# Reading a nanobody interface with nicotinamide-nucleotide amidase

The target is nicotinamide-nucleotide amidase from Weissella soli: MATVSEVGELLIQKQQTITSAESLTAGLFASTLAEVSGISAALKGAFVTYSPEMKEALIGVPHILIQRHGVVSAQVAEAMARGAKYQTKADWAVSFTGVAGPDELEGQPAGTVFIAIIDDHDEVHIAQGHFAGNRQVVRQQSVQQALDELTNLLSKN

The starting binder is a 119-residue nanobody: QWQLVESGGGLVQAGGSLRLSCTASGFPIGRWFVGWYRQTAGNEREWVAFILTKNATDYADSVKGRFTISRDNAKNTVYLQMNSLKPEDTAVYYCATWVAGAQDNGQYWGQGTPVTVSS

A model of the two together, with the target as the first chain:
């Protein structure tokens, strides 16, 4: 299980930057990265796009994607990450969209989370989590899954 | 400097086919979501088809099974193959891409290519 220090140190060592677009996590990924000493060299900034209209207005998620696929989808997760990367010019972008609970959303049960990572070669990596627990646990586990995937991707060269 | 140019429209009889092209200049079309829309006079633009960066596609119910969207990254071009055309498909067809942080916060449109389907 990756630590935030491992992710932050790899980014700093590689002289690479990261941004995020966060719905259900509401800034928790960026806040977690901010625990790393020296992270200002890597963290470009982040977007909290909690509502569907803010996904469109702040980072340009196409309206039709939301209409056809809903916000709890791989398609919207990818659009969120690409939008954040474009706006900040970061090397990496991570997005989080899903259902923190307790109620379902768009027919998706609580704990359903899509995570997209756009890497430094503009390739997209999508993960889908099904996390048990309350809202705080779902949000925390979403961030942890992103840290694990980032460590794997950053360690490959 | 970013431009999209549609081509391939024209007059066709019902039941016929046309292939529309949307060619990008100034940016790599393969890194962006691309959609086709159509518009009749006095109406808002209607979504027709969408292609994602990993070539996943989606279609409006009215064209599903008749239209196919595809992409050729080497030619920086997205295509709309329109088969079994009906008079209600008559419209000006536009392609669009979404680029967050652009002047219009993500939408670049071509000038359109008119399609007329005669009965």
């Amino acid at each position: 299980m990756a630590t935030v220090s491992e992710v932050g140190e790899l980014l700093i060592q590689k002289q690479q930057t990261i941004t995020s677009a966060e719905s259900l996590t509401a800034g928790l990924f960026a806040s977690t990265l901010a625990e790393v000493s020296g992270i200002s060299a890597a963290l470009k900034g982040a977007f909290v796009t909690y509502s569907p209209e803010m996904k469109e207005a702040l980072i340009g998620v196409p309206h039709i994607l939301i209409q056809r696929h809903g916000v709890v989808s791989a398609q919207v997760a990818e659009a969120m990450a690409r939008g954040a990367k474009y706006q900040t010019k970061a090397d990496w972008a991570v997005s989080f969209t899903g259902v923190a609970g307790p109620d379902e959303l768009e027919g998706q049960p609580a704990g359903t989370v899509f995570i997209a990572i756009i890497d430094d070669h503009d390739e997209v990596h999508i993960a889908q989590g099904h996390f048990a627990g309350n809202r705080q646990v779902v949000r925390q586990q979403s961030v942890q899954q992103a840290l694990d995937e980032l460590t794997n991707l950053l360690s490959k060269n | 400097q970013w431009q999209l140019v549609e081509s391939g429209g024209g007059l066709v009889q019902a039941g016929g086919s046309l292939r529309l092209s949307c060619t990008a200049s100034g940016f790599p079309i393969g890194r962006w979501f691309v959609g086709w829309y159509r518009q009749t006079a006095g109406n808002e633009r209607e979504w027709v088809a969408f292609i994602l960066t990993k070539n996943a596609t989606d279609y409006a119910d009215s064209v599903k099974g008749r239209f196919t969207i595809s992409r050729d990254n080497a030619k920086n071009t997205v295509y709309l193959q329109m088969n079994s055309l009906k008079p209600e498909d008559t419209a000006v067809y536009y392609c669009a891409t979404w680029v967050a942080g652009a002047q219009d916060n993500g939408q670049y449109w071509g000038q359109g290519t008119p399609v007329t389907v005669s009965s």

The site on the target is mostly helical. It includes nonpolar Pro62, Ile64 and Leu65, charged or polar Arg68, His69, Gln75, Glu78 and Arg82, aromatic Tyr86, and the strand residues Asp122, Val124 and Ile126.

All structures and binding effects here are computed, not measured. Residues are numbered sequentially along each chain, without an antibody scheme. Each mutant of the binder is compared with the parent sequence, meaning the best design so far.

## 1. Position 33 in CDR1

The mutation p.Phe33Asn would impair recognition of the target. True?

True, predicted recognition is severely impaired. In the parent sequence, Phe33 rests against the target's Pro62 and Leu65, whereas the mutant cannot be placed reliably on the target. A small polar amide probably cannot replace the ring on this nonpolar patch.

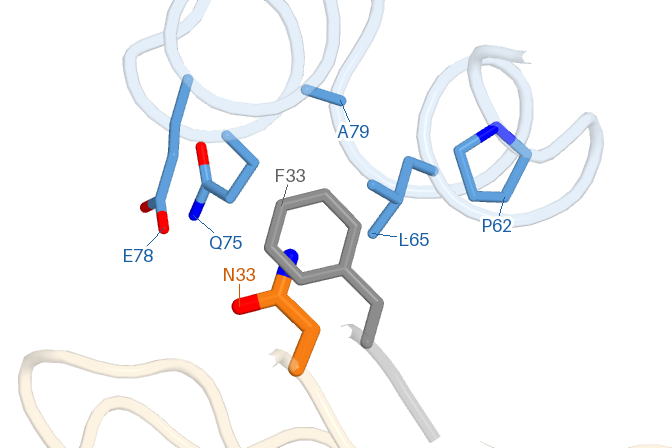
The p.Phe33Asn site, with the old side chain gray, the new one orange, and target Pro62, Leu65, Gln75, Glu78 and Ala79 blue. Only one of the repeated predictions is pictured each time, with dashes for its possible hydrogen bonds; only those that persist from model to model count as bonds in the text.

## 2. Position 99 in CDR3

Does p.Val99Ser compromise recognition of the target?

No, modelled recognition is about the same, and the parent sequence stays. Valine lies against target Tyr86, while serine only grazes it and Gly60. Elsewhere, binder Thr53 gains a hydrogen bond to target Arg82, and binder Lys54 a salt bridge to target Glu123. The valine packing may be dispensable, or these gains may offset its loss.

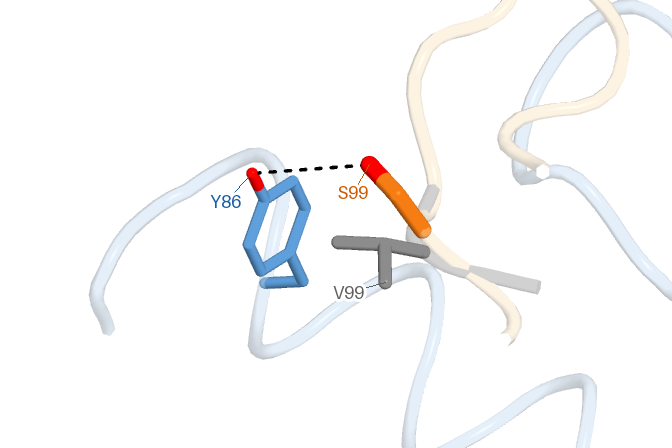
The p.Val99Ser mutation beside target Tyr86.

## 3. Position 100 in CDR3

Can you tell whether p.Ala100Ser improves or worsens binding?

Neither; the prediction looks neutral, so alanine stays. Alanine contacts the target's Ile59 and Gly83, whereas serine meets Gln87, and binder Thr53 again gains a hydrogen bond to target Arg82. Either small side chain seems acceptable here.

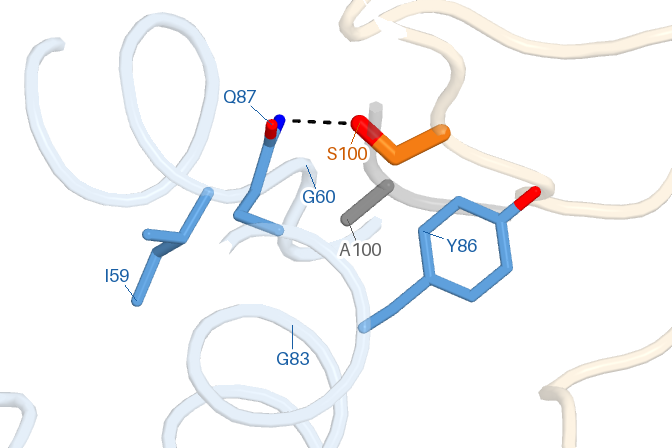
The p.Ala100Ser mutation with target Ile59, Gly60, Gly83, Tyr86 and Gln87.

## 4. Position 98 in CDR3

Is it true that p.Trp98Ser would impair recognition?

Not true; recognition is predicted to improve, and Ser98 joins the parent sequence. Both side chains touch target Pro62, so the contacts do not explain the gain. Possibly the indole is bulkier than this spot comfortably allows.

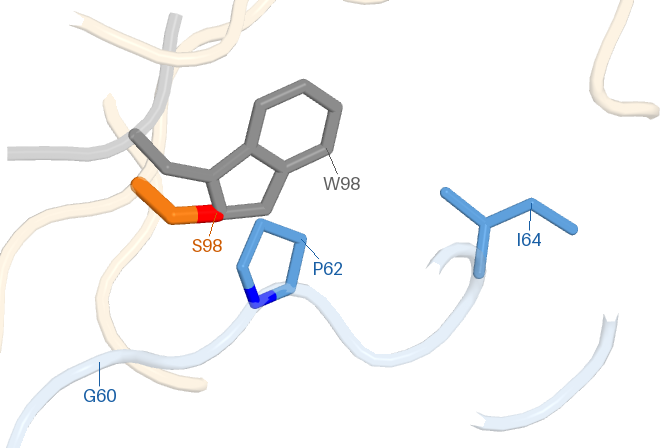
The p.Trp98Ser mutation near target Gly60, Pro62 and Ile64.

## 5. Position 55 in CDR2

Does p.Asn55Ser compromise recognition?

No, computed recognition improves, and Ser55 is carried forward. Neither residue holds a steady contact with the target. However, the backbone of binder Thr53 gains a hydrogen bond to target Glu78, while binder Phe50 loses contact with target Arg68. The benefit may be indirect, arising from how CDR2 settles.

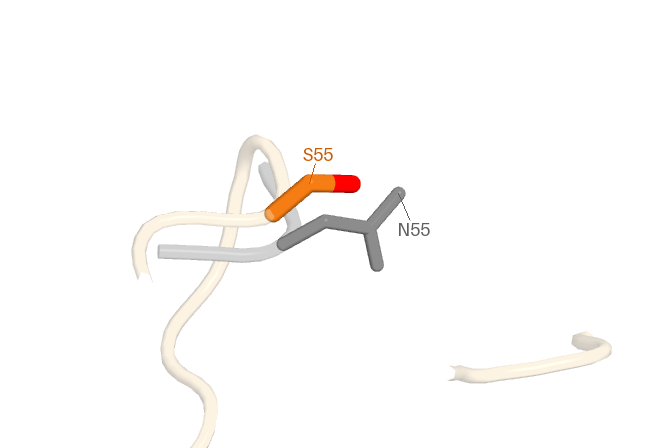
The p.Asn55Ser mutation, with no target residue close enough to draw.

## 6. Position 58 in CDR2

Does p.Asp58Lys improve or worsen binding to the target?

It greatly worsens predicted binding. Asp58 forms a salt bridge with target Arg68 and a hydrogen bond with target His69; with lysine, no dependable binding arrangement emerges. The reversal likely replaces attraction to Arg68 with repulsion between positive charges.

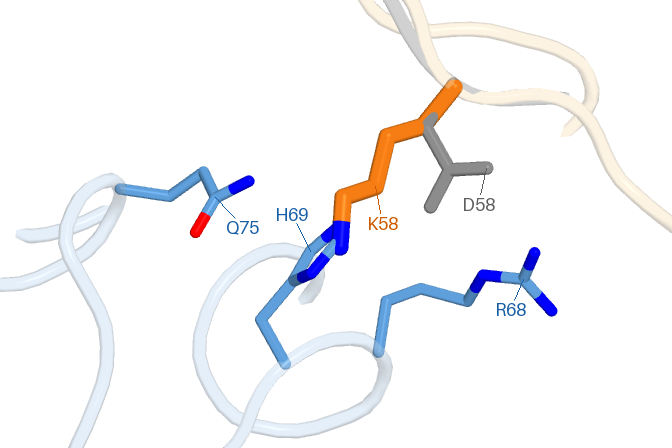
The p.Asp58Lys mutant laid onto the earlier design's pose, with target Arg68, His69 and Gln75.

## 7. Position 52 in CDR2

The mutation p.Leu52Trp would impair recognition. True?

True, modelled recognition falls sharply. Leucine touches target Gln75, and tryptophan also reaches Leu65, Glu78 and Ala79. Yet binder Trp32 and Phe50 lose their packing against target Arg82 and His69, respectively, and binder Thr53 loses its backbone bond to Glu78. The large ring seems to win its contacts by displacing its neighbours.

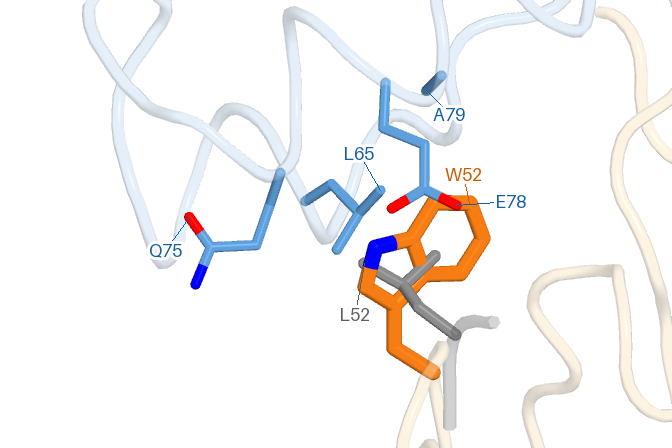
The p.Leu52Trp mutation among target Leu65, Gln75, Glu78 and Ala79.

## 8. Positions 54 and 101

Do p.Lys54Ile and p.Gly101Val together compromise recognition?

Yes, predicted recognition is badly compromised. In CDR2, Lys54 only brushes target Glu123 and Val124, and isoleucine only brushes Glu78. In CDR3, Gly101 has no lasting contact, while valine just reaches target Gly60. Such faint contacts do not explain the drop. Lost charge or lost glycine flexibility could matter, but neither mutation is tested alone.

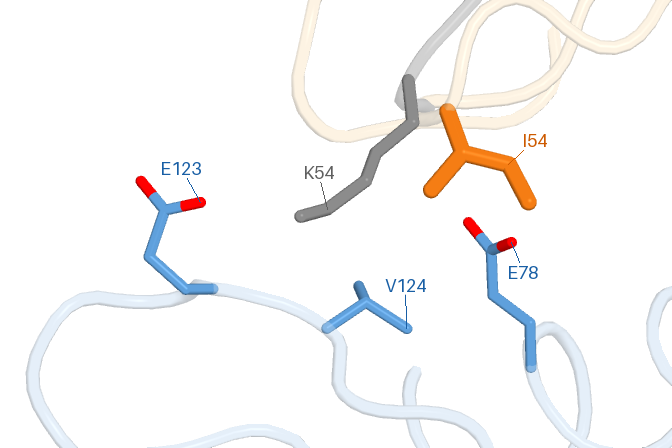
The p.Lys54Ile mutation with target Glu78, Glu123 and Val124.

## 9. Positions 33 and 99

Can you tell whether p.Phe33Ser with p.Val99Tyr improves or worsens binding?

The pair makes computed binding far worse. In the parent sequence, Phe33 covers target Pro62, Ile64 and Leu65, and Val99 meets target Tyr86. The mutant finds no convincing placement. Losing the Phe33 ring is a plausible cause, given mutant 1, but this pair cannot apportion the harm.

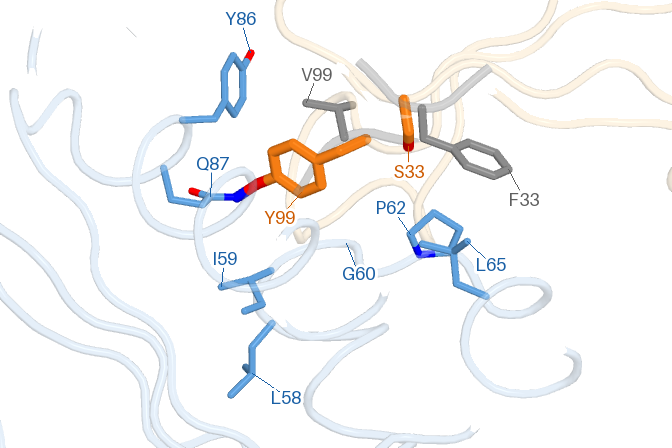
The p.Val99Tyr and p.Phe33Ser mutations with target Leu58, Ile59, Gly60, Pro62, Leu65, Tyr86 and Gln87.

## 10. Positions 33 and 59

Combining p.Phe33Tyr and p.Tyr59Glu would impair recognition. True?

True, recognition is expected to weaken. Tyr33 retains the contacts with target Pro62, Ile64 and Leu65, and Glu59 in CDR2 retains the backbone hydrogen bond to target Arg68. Binder Asp61 even gains a salt bridge to that arginine. The contacts leave the decline unexplained, and either mutation could be responsible.

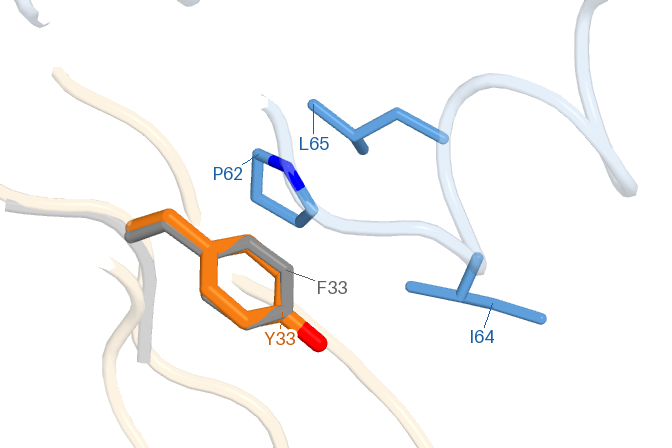
The p.Phe33Tyr mutation beside target Pro62, Ile64 and Leu65.

## 11. Position 99 in CDR3

Does p.Val99Tyr alone compromise recognition?

Yes, predicted recognition suffers greatly. Tyrosine meets target Tyr86 as valine does, but binder Arg31 and Trp32 lose their contacts with target Arg82. Binder Phe33 also trades target Ile64 for Glu78 and Ala79. Since serine is tolerated here, the likely trouble is bulk that shifts CDR1.

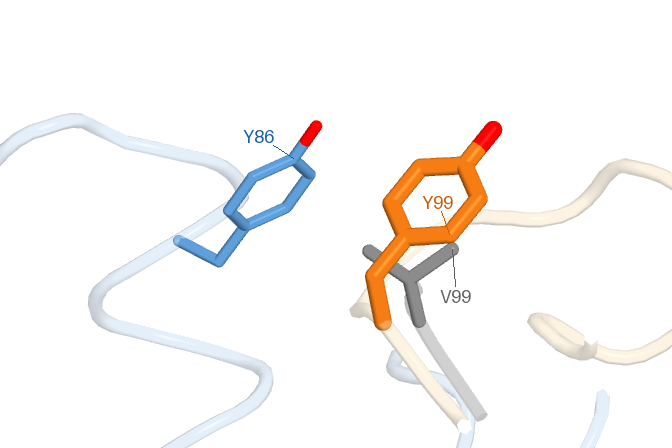
The p.Val99Tyr mutation beside target Tyr86.

## 12. Position 50 in CDR2

Does p.Phe50Trp improve or worsen binding?

It worsens modelled binding. Tryptophan keeps phenylalanine's contacts with target Ile64, Leu65 and His69 and adds Gln75, but binder Thr53 loses its backbone bond to target Glu78. As at position 52, a larger side chain may nudge CDR2 out of place.

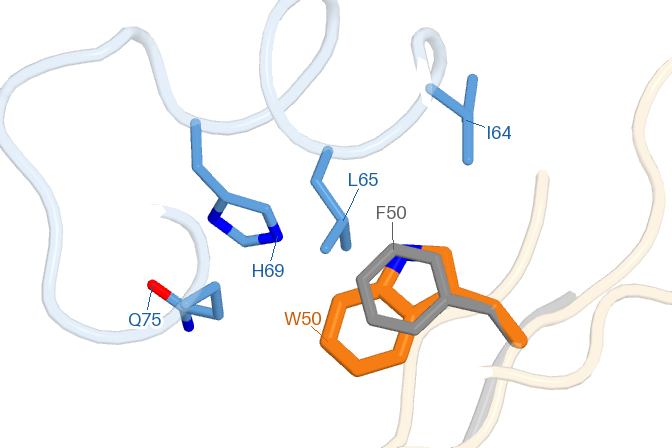
The p.Phe50Trp mutation with target Ile64, Leu65, His69 and Gln75.

## 13. Positions 53 and 107

Is it true that p.Thr53Lys with p.Gln107Leu would impair recognition?

Not true; predicted recognition improves greatly, and both mutations enter the parent sequence. In CDR2, Lys53 keeps threonine's backbone bond to target Glu78 but gives up its side-chain bond and packing there. It gains a salt bridge with target Asp122 and a hydrogen bond to that residue's backbone, though it sits near the target's positive Arg82. In CDR3, Gln107 has no steady contact, while leucine lightly touches target Pro62.

Binder Lys54 gains a backbone bond to target Glu78 and contact with Ile126, and binder Ser55 meets target Gln75. Binder Val99 and Ala100 lose their packing against target Tyr86 and Ile59, respectively. A better-seated CDR2 may explain the gain, but neither mutation can be credited alone.

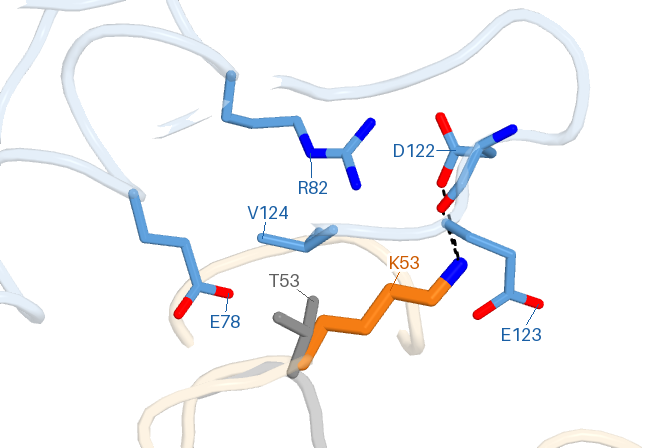
The p.Thr53Lys mutation with target Glu78, Arg82, Asp122, Glu123 and Val124.

## 14. Positions 53 and 56

Do p.Lys53Pro and p.Ala56Gly together compromise recognition?

No, computed recognition improves, and both are kept. Proline gives up lysine's bonds to target Glu78 and Asp122 and only skims Glu78, but it also removes a positive charge near target Arg82. Position 56 makes no steady contact with either residue in place.

Rigid proline and flexible glycine may together favor a suitable CDR2 turn, although their effects are not separated. The Lys53 salt bridge appears dispensable in this setting.

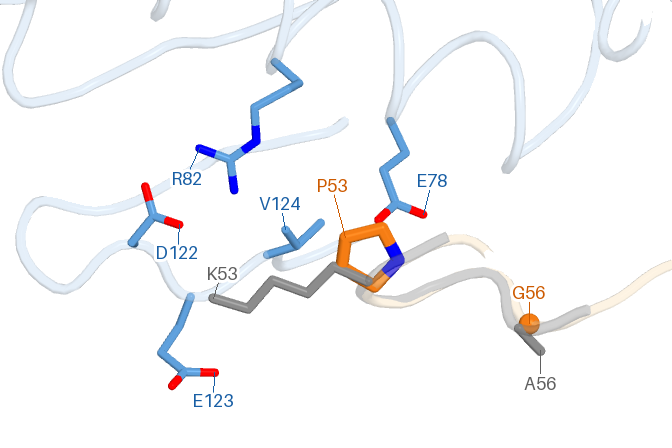
The p.Lys53Pro and p.Ala56Gly mutations with target Glu78, Arg82, Asp122, Glu123 and Val124.

## 15. Position 33 in CDR1

Can you tell whether p.Phe33Arg improves or worsens binding?

It severely worsens predicted binding, so phenylalanine stays. Its ring covers target Pro62, Ile64 and Leu65, whereas the arginine mutant yields no trustworthy complex. Burying a charge against this nonpolar patch is probably too costly.

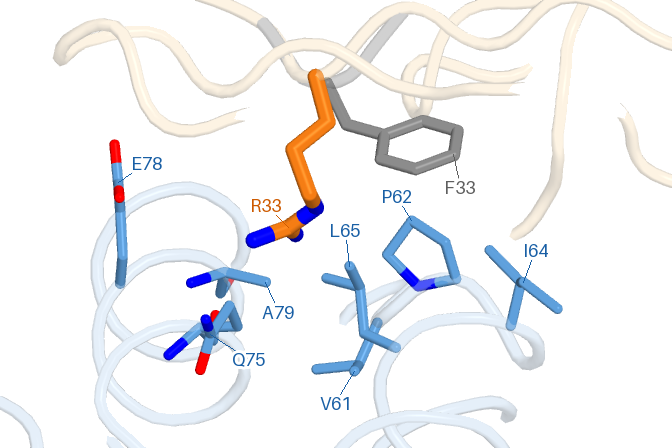
The p.Phe33Arg mutant laid onto the earlier design's pose, with target Val61, Pro62, Ile64, Leu65, Gln75, Glu78 and Ala79.

## What the predictions favor

The best design overall carries p.Thr53Pro, p.Asn55Ser, p.Ala56Gly, p.Trp98Ser and p.Gln107Leu. Its interface is modelled with confidence, and its predicted binding is far better than that of the start.

Its sequence is: QWQLVESGGGLVQAGGSLRLSCTASGFPIGRWFVGWYRQTAGNEREWVAFILPKSGTDYADSVKGRFTISRDNAKNTVYLQMNSLKPEDTAVYYCATSVAGAQDNGLYWGQGTPVTVSS

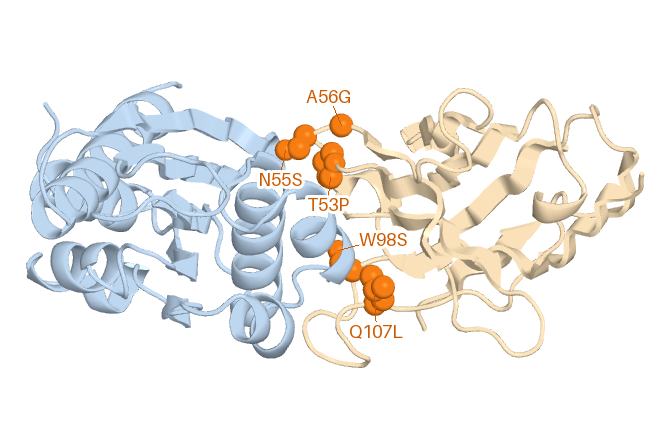
The whole final complex, with the target pale blue, the binder pale orange, and side chains that differ from the start as orange spheres.

The predictions favor a binder that covers the target's Pro62, Ile64 and Leu65 with nonpolar side chains of fitting size: phenylalanine at 33 and 50, and leucine at 52. They also favor acidic Asp58 facing target Arg68 and His69. Binder Trp2, Arg31, Trp32 and Trp47 make further contacts, though none is varied here.

In CDR2, the favored sequence has Pro53, Ser55 and Gly56, with the backbones of Lys54 and Ser55 bonding to target Glu78. In CDR3, small residues suit positions 98 to 100. Leu107 lies against target Pro62, but its own contribution is untested.

The predictions argue against small polar or charged residues at binder position 33, a positive charge at 58, tryptophan at 50, 52 or 98, and tyrosine at 99. On this surface, a larger side chain can add contacts of its own while the interface as a whole fares worse.